Biochemist: What surface does this 82-residue minibinder cover on its target, a PilT domain protein from Nostocales?

The target sequence is: MKYLYDTNIFIYYLAGDETVSELFSDAFLNNNYVVISPIIRIELLCFSGLSDDETEVIENLLSQFDSIAISRKVENQTIALKRKHKIKLPDAIIAATALCQEAVVITRNVHDFQCITELKLENPFDDE

The starting binder sequence is: HLSPAEAGEQEARQRAFIRALLTEIDQRIGQLKRGSQEIRDLFPEAKRLFEANDVRRTVFAIQRLLDLIDDAAEEDARRAAQ

Folding the sequences together gives this model.
């Protein structure tokens, strides 16, 4: 399967949540193709209280994933989504990237993306 | 598989990361012109959950707070623009 992890999945992982730890296991990552957006790196590194060590951990973690550039194709898809839906720009870029990649978005915040009916979503916390 | 020393370092990094997020939230709350009762109730709860080492509920509360803070900041900006 091809997946795109939303920022909140990385936040849960970095905080040590066991539910998402399987999504970062060697078994899962060897059997699936996982991509990210530059938005993920930006959002994670914007927290002003991060130490140099925490920044390095985040950078090393993200280096394991293909970061899909915000190309003209992604830009055009983002524009279309913003014109059609009331969605914040970071989420629109994530959704546009996933659509261009034919990837399933892994996120806890399915409500933020539900208006985009062509988008495939999975919530690893779906027992709530 | 982690050694006991590596596991201890990982836990310390995980808690430091959560603490950094709580610090960020505190700073953002201080910048709001218009908070909400939900923010005022949830932030102390997030800190309590963190002290109780309830990682899953702490992160959930943090992410809810970030969404609420974003909405409040957007409203502040909208009202400033008239």
């Amino acid at each position: 399967m091809k997946y795109l992890y939303d920022t909140n999945i990385f936040i849960y992982y970095l905080a040590g949540d066991e539910t998402v730890s399987e999504l970062f296991s060697d078994a899962f990552l060897n059997n699936n193709y996982v991509v990210i957006s530059p938005i993920i790196r930006i959002e994670l590194l914007c927290f002003s209280g991060l130490s140099d060590d925490e920044t390095e951990v985040i950078e090393n973690l993200l280096s394991q994933f293909d970061s899909i550039a915000i190309s003209r194709k992604v830009e055009n898809q983002t524009i279309a989504l913003k014109r059609k839906h009331k969605i914040k720009l970071p989420d629109a870029i994530i959704a546009a990237t996933a659509l261009c990649q034919e990837a399933v978005v892994i996120t806890r915040n399915v409500h933020d993306f539900q208006c985009i009916t062509e988008l495939k979503l999975e919530n690893p916390f779906d027992d709530e | 598989h982690l050694s006991p020393a590596e596991a201890g370092e990982q836990e310390a990094r995980q808690r430091a990361f959560i603490r950094a997020l709580l610090t960020e939230i505190d700073q953002r709350i201080g910048q709001l012109k218009r908070g909400s009762q939900e923010i005022r109730d949830l932030f102390p709860e997030a800190k309590r959950l963190f002290e109780a080492n309830d990682v899953r509920r702490t992160v959930f509360a943090i992410q809810r707070l970030l969404d609420l803070i974003d909405d409040a900041a957007e409203e502040d900006a909208r009202r400033a623009a008239q």

Structural biologist: Binder helices 1 and 3 lie across a patch that includes the target's helical residues I11, Y12, L14 and A15 and its loop from F47 to L50. Charged target residues, among them D17, E54, K88 and R108, also belong to the site. The structures and binding effects described here all come from computation, and none is a laboratory measurement.

Biochemist: Call the best design so far the reference, beginning with the starting binder. What does F to I at position 17 do?

Structural biologist: Binder F17, in helix 1, rests against target I11, L14, A15 and L50, and its backbone hydrogen-bonds to target E54. The substitution is predicted to impair binding severely. Isoleucine reaches only L14 and E54, which suggests that a smaller, branched side chain cannot span the hydrophobic patch that the ring covers.

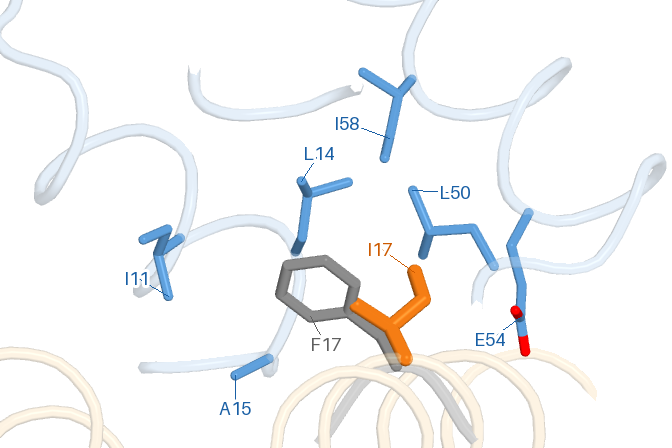
F to I at position 17, with the old side chain in gray, the new one in orange, and target I11, L14, A15, L50, E54 and I58 in blue. The close-ups each come from a single predicted structure, whose polar contacts are dashed; some don't hold up in repeat predictions, and the text doesn't count them.

Biochemist: And F to E at position 17?

Structural biologist: This swaps the ring on that same hydrophobic patch for a carboxylate. Predicted binding is about the same. However, the binder adopts a different pose, in which E17 has no lasting contact with the target, so this is no evidence that glutamate suits the patch. The contacts leave the outcome unexplained, and the reference keeps F17.

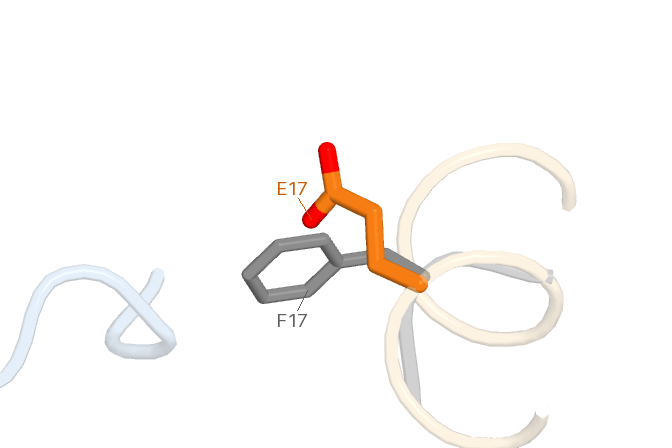
F to E at position 17, with the old binder laid onto the new pose and no target residue near enough to draw.

Biochemist: What about L to M at position 66?

Structural biologist: Binder L66, in helix 3, leans on target F47. No appreciable change in binding is predicted. Methionine meets the same ring, so either hydrophobic side chain seems adequate, and L66 stays.

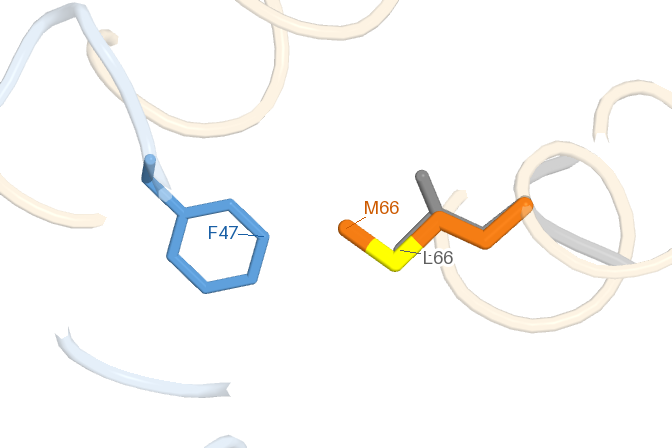
L to M at position 66, beside target F47.

Biochemist: How does D to Y at position 70 fare?

Structural biologist: D70, also in binder helix 3, has no consistent partner on the target. The mutant is predicted to bind about as well as the reference. Tyrosine does lie against target K88, but that contact apparently adds little, and the substitution is not kept.

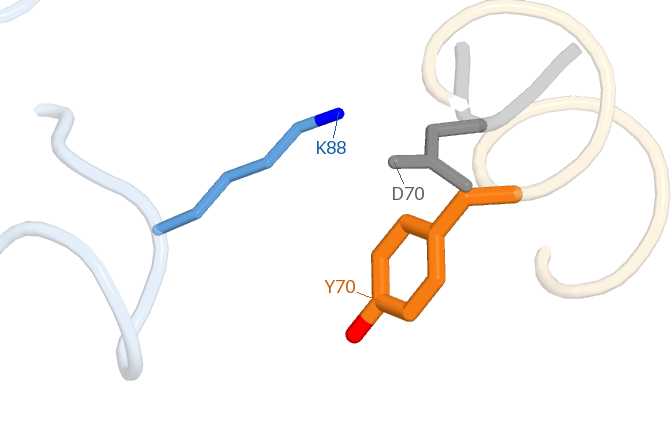
D to Y at position 70, with target K88.

Biochemist: What happens with R to M at position 13?

Structural biologist: Binder R13, in helix 1, only grazes target V57. Predicted binding holds steady. Methionine brushes target E54 instead, and the position is probably too peripheral for either side chain to matter much. R13 remains.

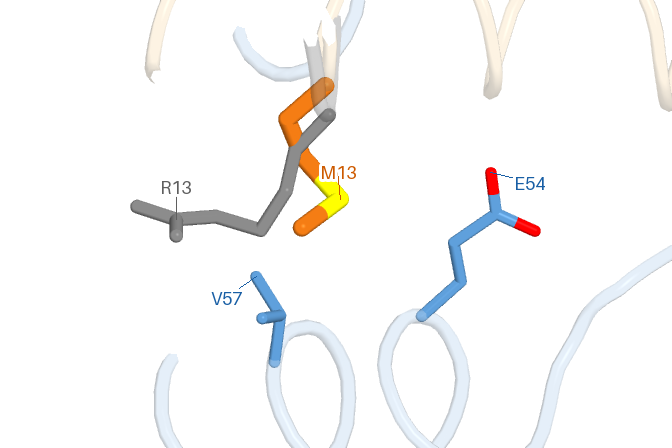
R to M at position 13, with target E54 and V57.

Biochemist: What of F to H at position 17?

Structural biologist: Here a different aromatic ring replaces the one covering target I11, L14, A15 and L50. This is predicted to impair binding greatly. The mutant cannot be placed reliably on the target, so I cannot describe new contacts. Histidine is smaller and more polar than phenylalanine, and may be a poor match for those hydrophobic residues.

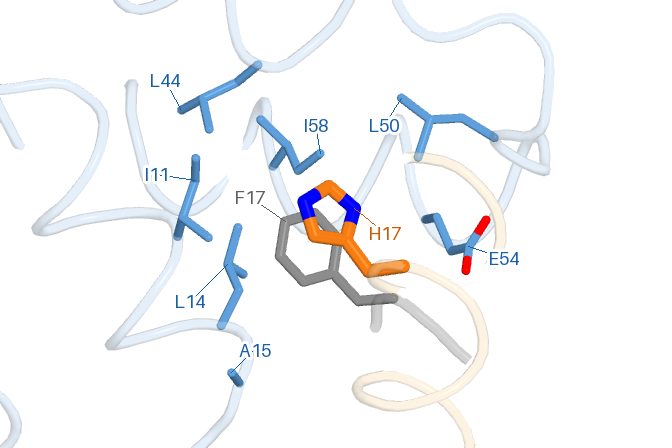
F to H at position 17, among target residues including I11, L14, A15 and L50.

Biochemist: And next door, I to W at position 18?

Structural biologist: Binder I18 sits against target A15. Tryptophan is predicted to impair binding sharply, and again no dependable pose emerges. One plausible reading is that helix 1 passes too close to the small alanine to leave room for an indole ring.

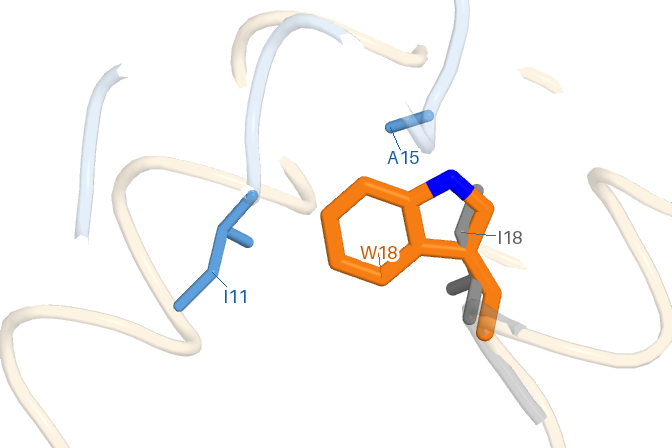
I to W at position 18, with target I11 and A15.

Biochemist: What does E to D at position 24 do?

Structural biologist: Binder E24, in helix 1, touches target F47 and hydrogen-bonds to both the backbone and the side chain of target S48. The substitution is predicted to improve binding, and this mutant becomes the reference. Aspartate keeps all those interactions, while binder T23 now meets target G49. Being one methylene shorter, it may draw the helix closer to the loop and give up less flexibility on binding.

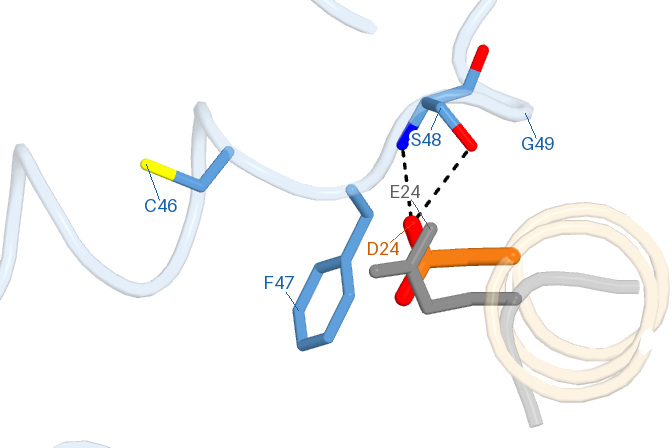
E to D at position 24, alongside target C46, F47, S48 and G49.

Biochemist: How about R to I at position 56?

Structural biologist: In the new reference, R56 of binder helix 3 forms a salt bridge with target D17, hydrogen-bonds to target T19 and lies against target F125. Isoleucine is predicted to impair binding heavily. It only skims D17, and binder V55 loses its contact with that aspartate, although binder Q63 gains one with target Y12. The likely cost is losing polar interactions with nothing comparable in return.

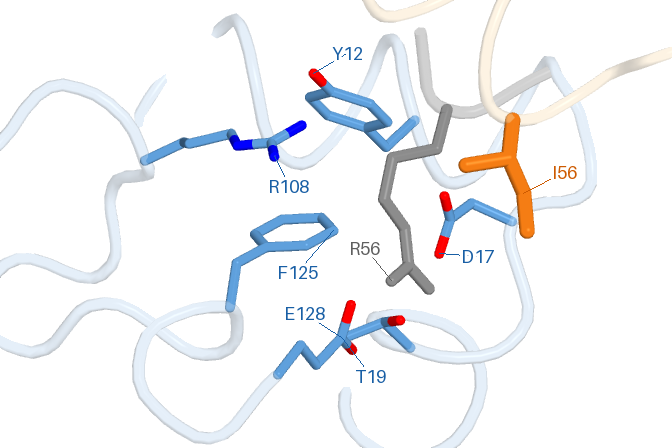
R to I at position 56, with target Y12, D17, T19, R108, F125 and E128.

Biochemist: And D to E at position 70?

Structural biologist: Binder D70 makes only glancing contact with target K88 in this reference. Binding is predicted to be essentially unchanged. Glutamate touches the lysine just as lightly, so its extra reach seems to offer nothing, and D70 stays.

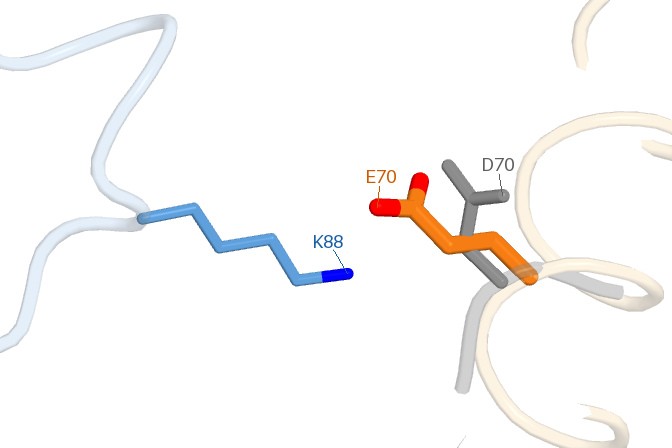
D to E at position 70, near target K88.

Biochemist: What comes of F to V at position 17?

Structural biologist: This removes the ring from target I11, L14, A15 and L50, now with D24 in the binder. It is predicted to impair binding by a wide margin. Valine contacts target E54, V57 and I58 instead, and binder T23 parts from target G49. Like isoleucine, it appears too short to cover the original patch. Glutamate's escape from such a penalty comes with a different pose.

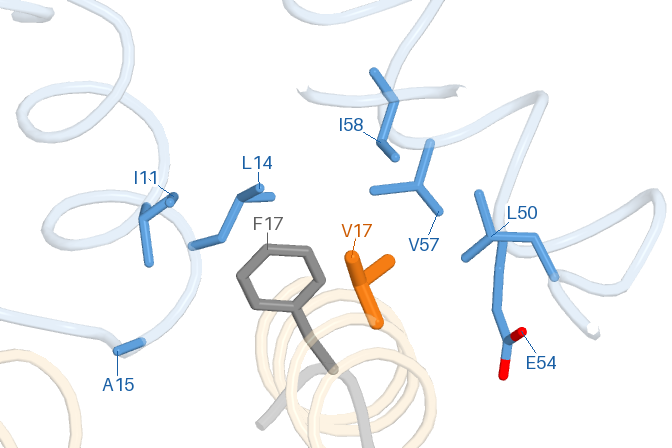
F to V at position 17, with target I11, L14, A15, L50, E54, V57 and I58.

Biochemist: What about D to Q at position 24?

Structural biologist: Binder D24 holds target S48 through hydrogen bonds and touches target F47. Glutamine is predicted to impair binding. It still meets F47, but trades the S48 bonds for one to the backbone of target C46, and binder T23 loses target G49. Since both aspartate and glutamate engage S48, a carboxylate probably suits this loop's hydrogen-bond donors better than a neutral amide does.

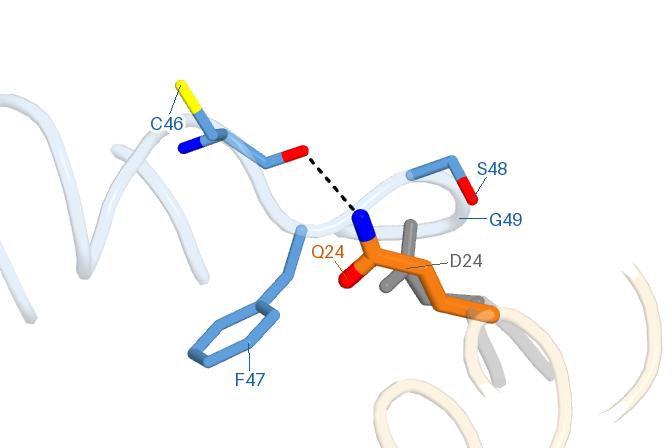
D to Q at position 24, alongside target C46, F47, S48 and G49.

Biochemist: How does R to D at position 56 turn out?

Structural biologist: This reverses the charge of the binder residue that engages target D17, T19 and F125. The prediction is for binding much like that of the reference. Aspartate sits near the like charge of D17, but forms a salt bridge with target R108. That alternative pairing, which isoleucine cannot make, may offset the losses. The reference retains R56.

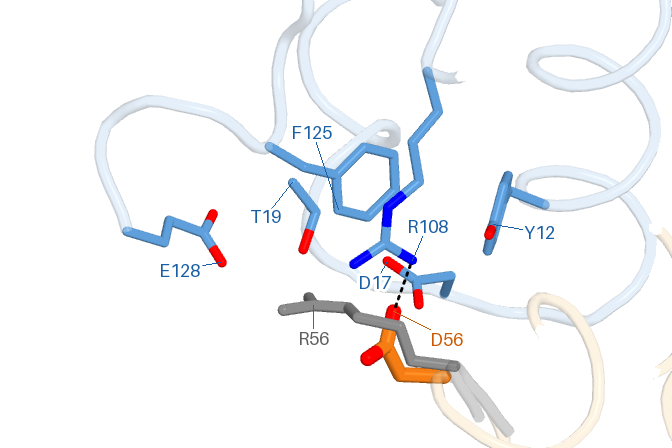
R to D at position 56, with target Y12, D17, T19, R108, F125 and E128.

Biochemist: And Q to V at position 14?

Structural biologist: Binder Q14, in helix 1, stretches over target A15 and G16. The substitution is predicted to impair binding. Valine reaches only A15. Elsewhere, binder V55 loses target D17 while binder Q63 picks up target Y12. Shorter reach may be responsible, along with valine's weaker preference for helices.

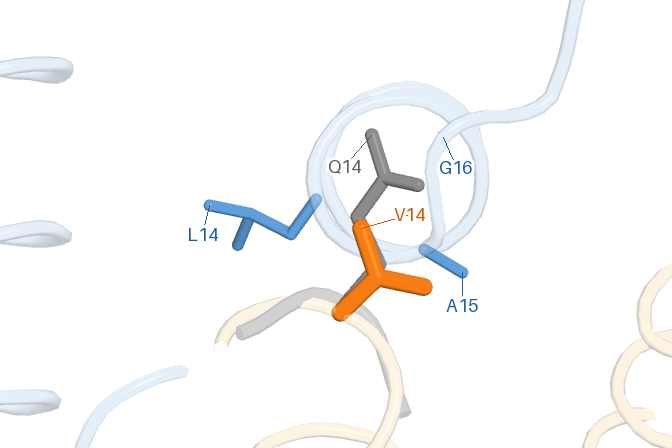
Q to V at position 14, with target L14, A15 and G16.

Biochemist: What does Q to L at position 63 do?

Structural biologist: In the reference, Q63 of binder helix 3 rests on target N8. Leucine is predicted to improve binding, so it joins D24 in a new reference. It contacts both N8 and target Y12. Glutamine also reaches Y12 in some other designs, so the gain probably reflects how well a nonpolar side chain fits against the ring, with no amide to strip of water.

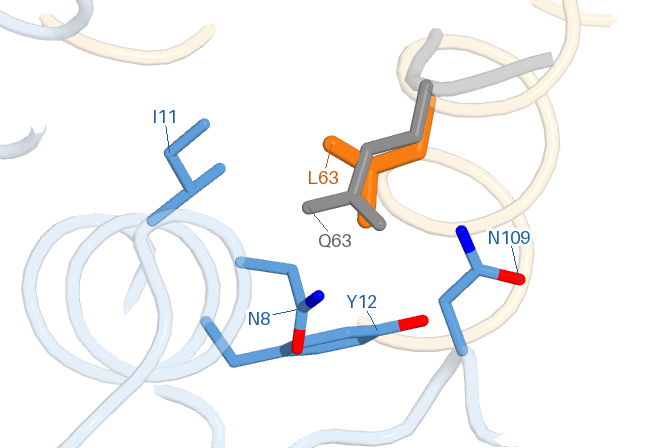
Q to L at position 63, with target N8, I11, Y12 and N109.

Biochemist: What about F to D at position 60?

Structural biologist: Binder F60, in helix 3, makes only faint contact with target Y12 and R108. This substitution is predicted to improve binding and is carried forward. Aspartate hydrogen-bonds to Y12 and forms a salt bridge with R108. Binder R56 also settles against Y12, though it comes near the like charge of R108. The tyrosine hydroxyl and the arginine seem better served by a carboxylate than by a loosely placed ring.

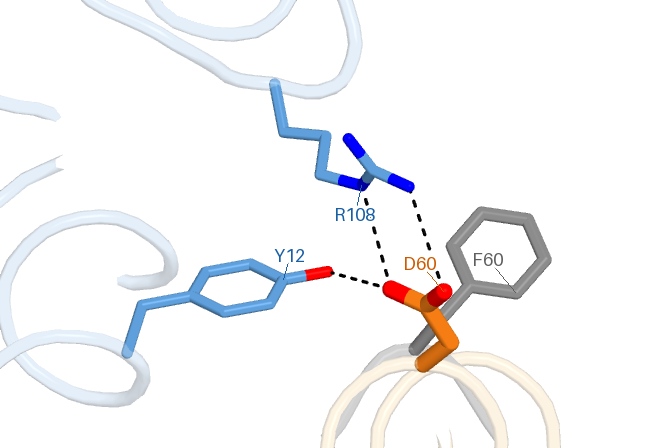
F to D at position 60, with target Y12 and R108.

Biochemist: Which design is best overall?

Structural biologist: The one combining E to D at position 24, Q to L at position 63 and F to D at position 60. Together they are predicted to improve binding greatly over the start, and the interface is modelled with confidence.

Its sequence is: HLSPAEAGEQEARQRAFIRALLTDIDQRIGQLKRGSQEIRDLFPEAKRLFEANDVRRTVDAILRLLDLIDDAAEEDARRAAQ

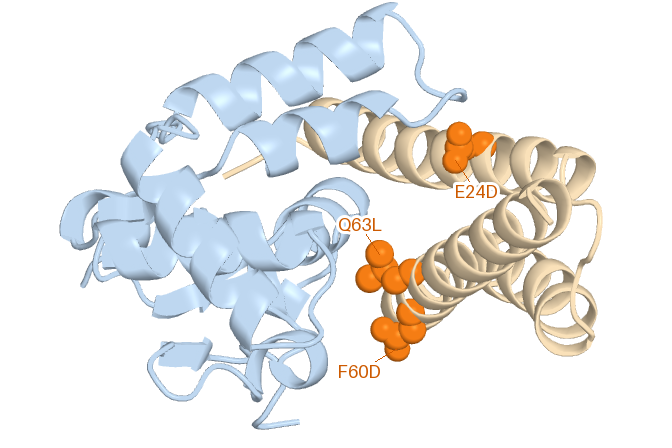
The whole final complex, with the target in pale blue, the binder in pale orange and the side chains that differ from the start as orange spheres.

Biochemist: So what does this target want from a binder?

Structural biologist: On binder helix 1, the predictions favor phenylalanine at 17 to cover target I11, L14, A15 and L50 in this pose, and a short carboxylate at 24 to hold target S48. Glutamine at 14 and isoleucine at 18, both against target A15, are preferred to the replacements tried.

On binder helix 3, they favor leucine at 63 against target Y12 and aspartate at 60 to engage Y12 and target R108. Position 56 appears to need a charged partner on the target. Arginine finds D17, and also E128 in the final design. Aspartate there finds R108, but is untested alongside binder D60. Binder positions 13, 66 and 70 tolerate the substitutions tried without gaining from them.

The predictions argue against isoleucine, valine or histidine at binder position 17, tryptophan at 18, valine at 14, glutamine at 24 and isoleucine at 56. Overall, they favor well-sized hydrophobic side chains on the target's nonpolar surface, and short acidic ones where it offers hydrogen-bond donors at S48, Y12 and R108.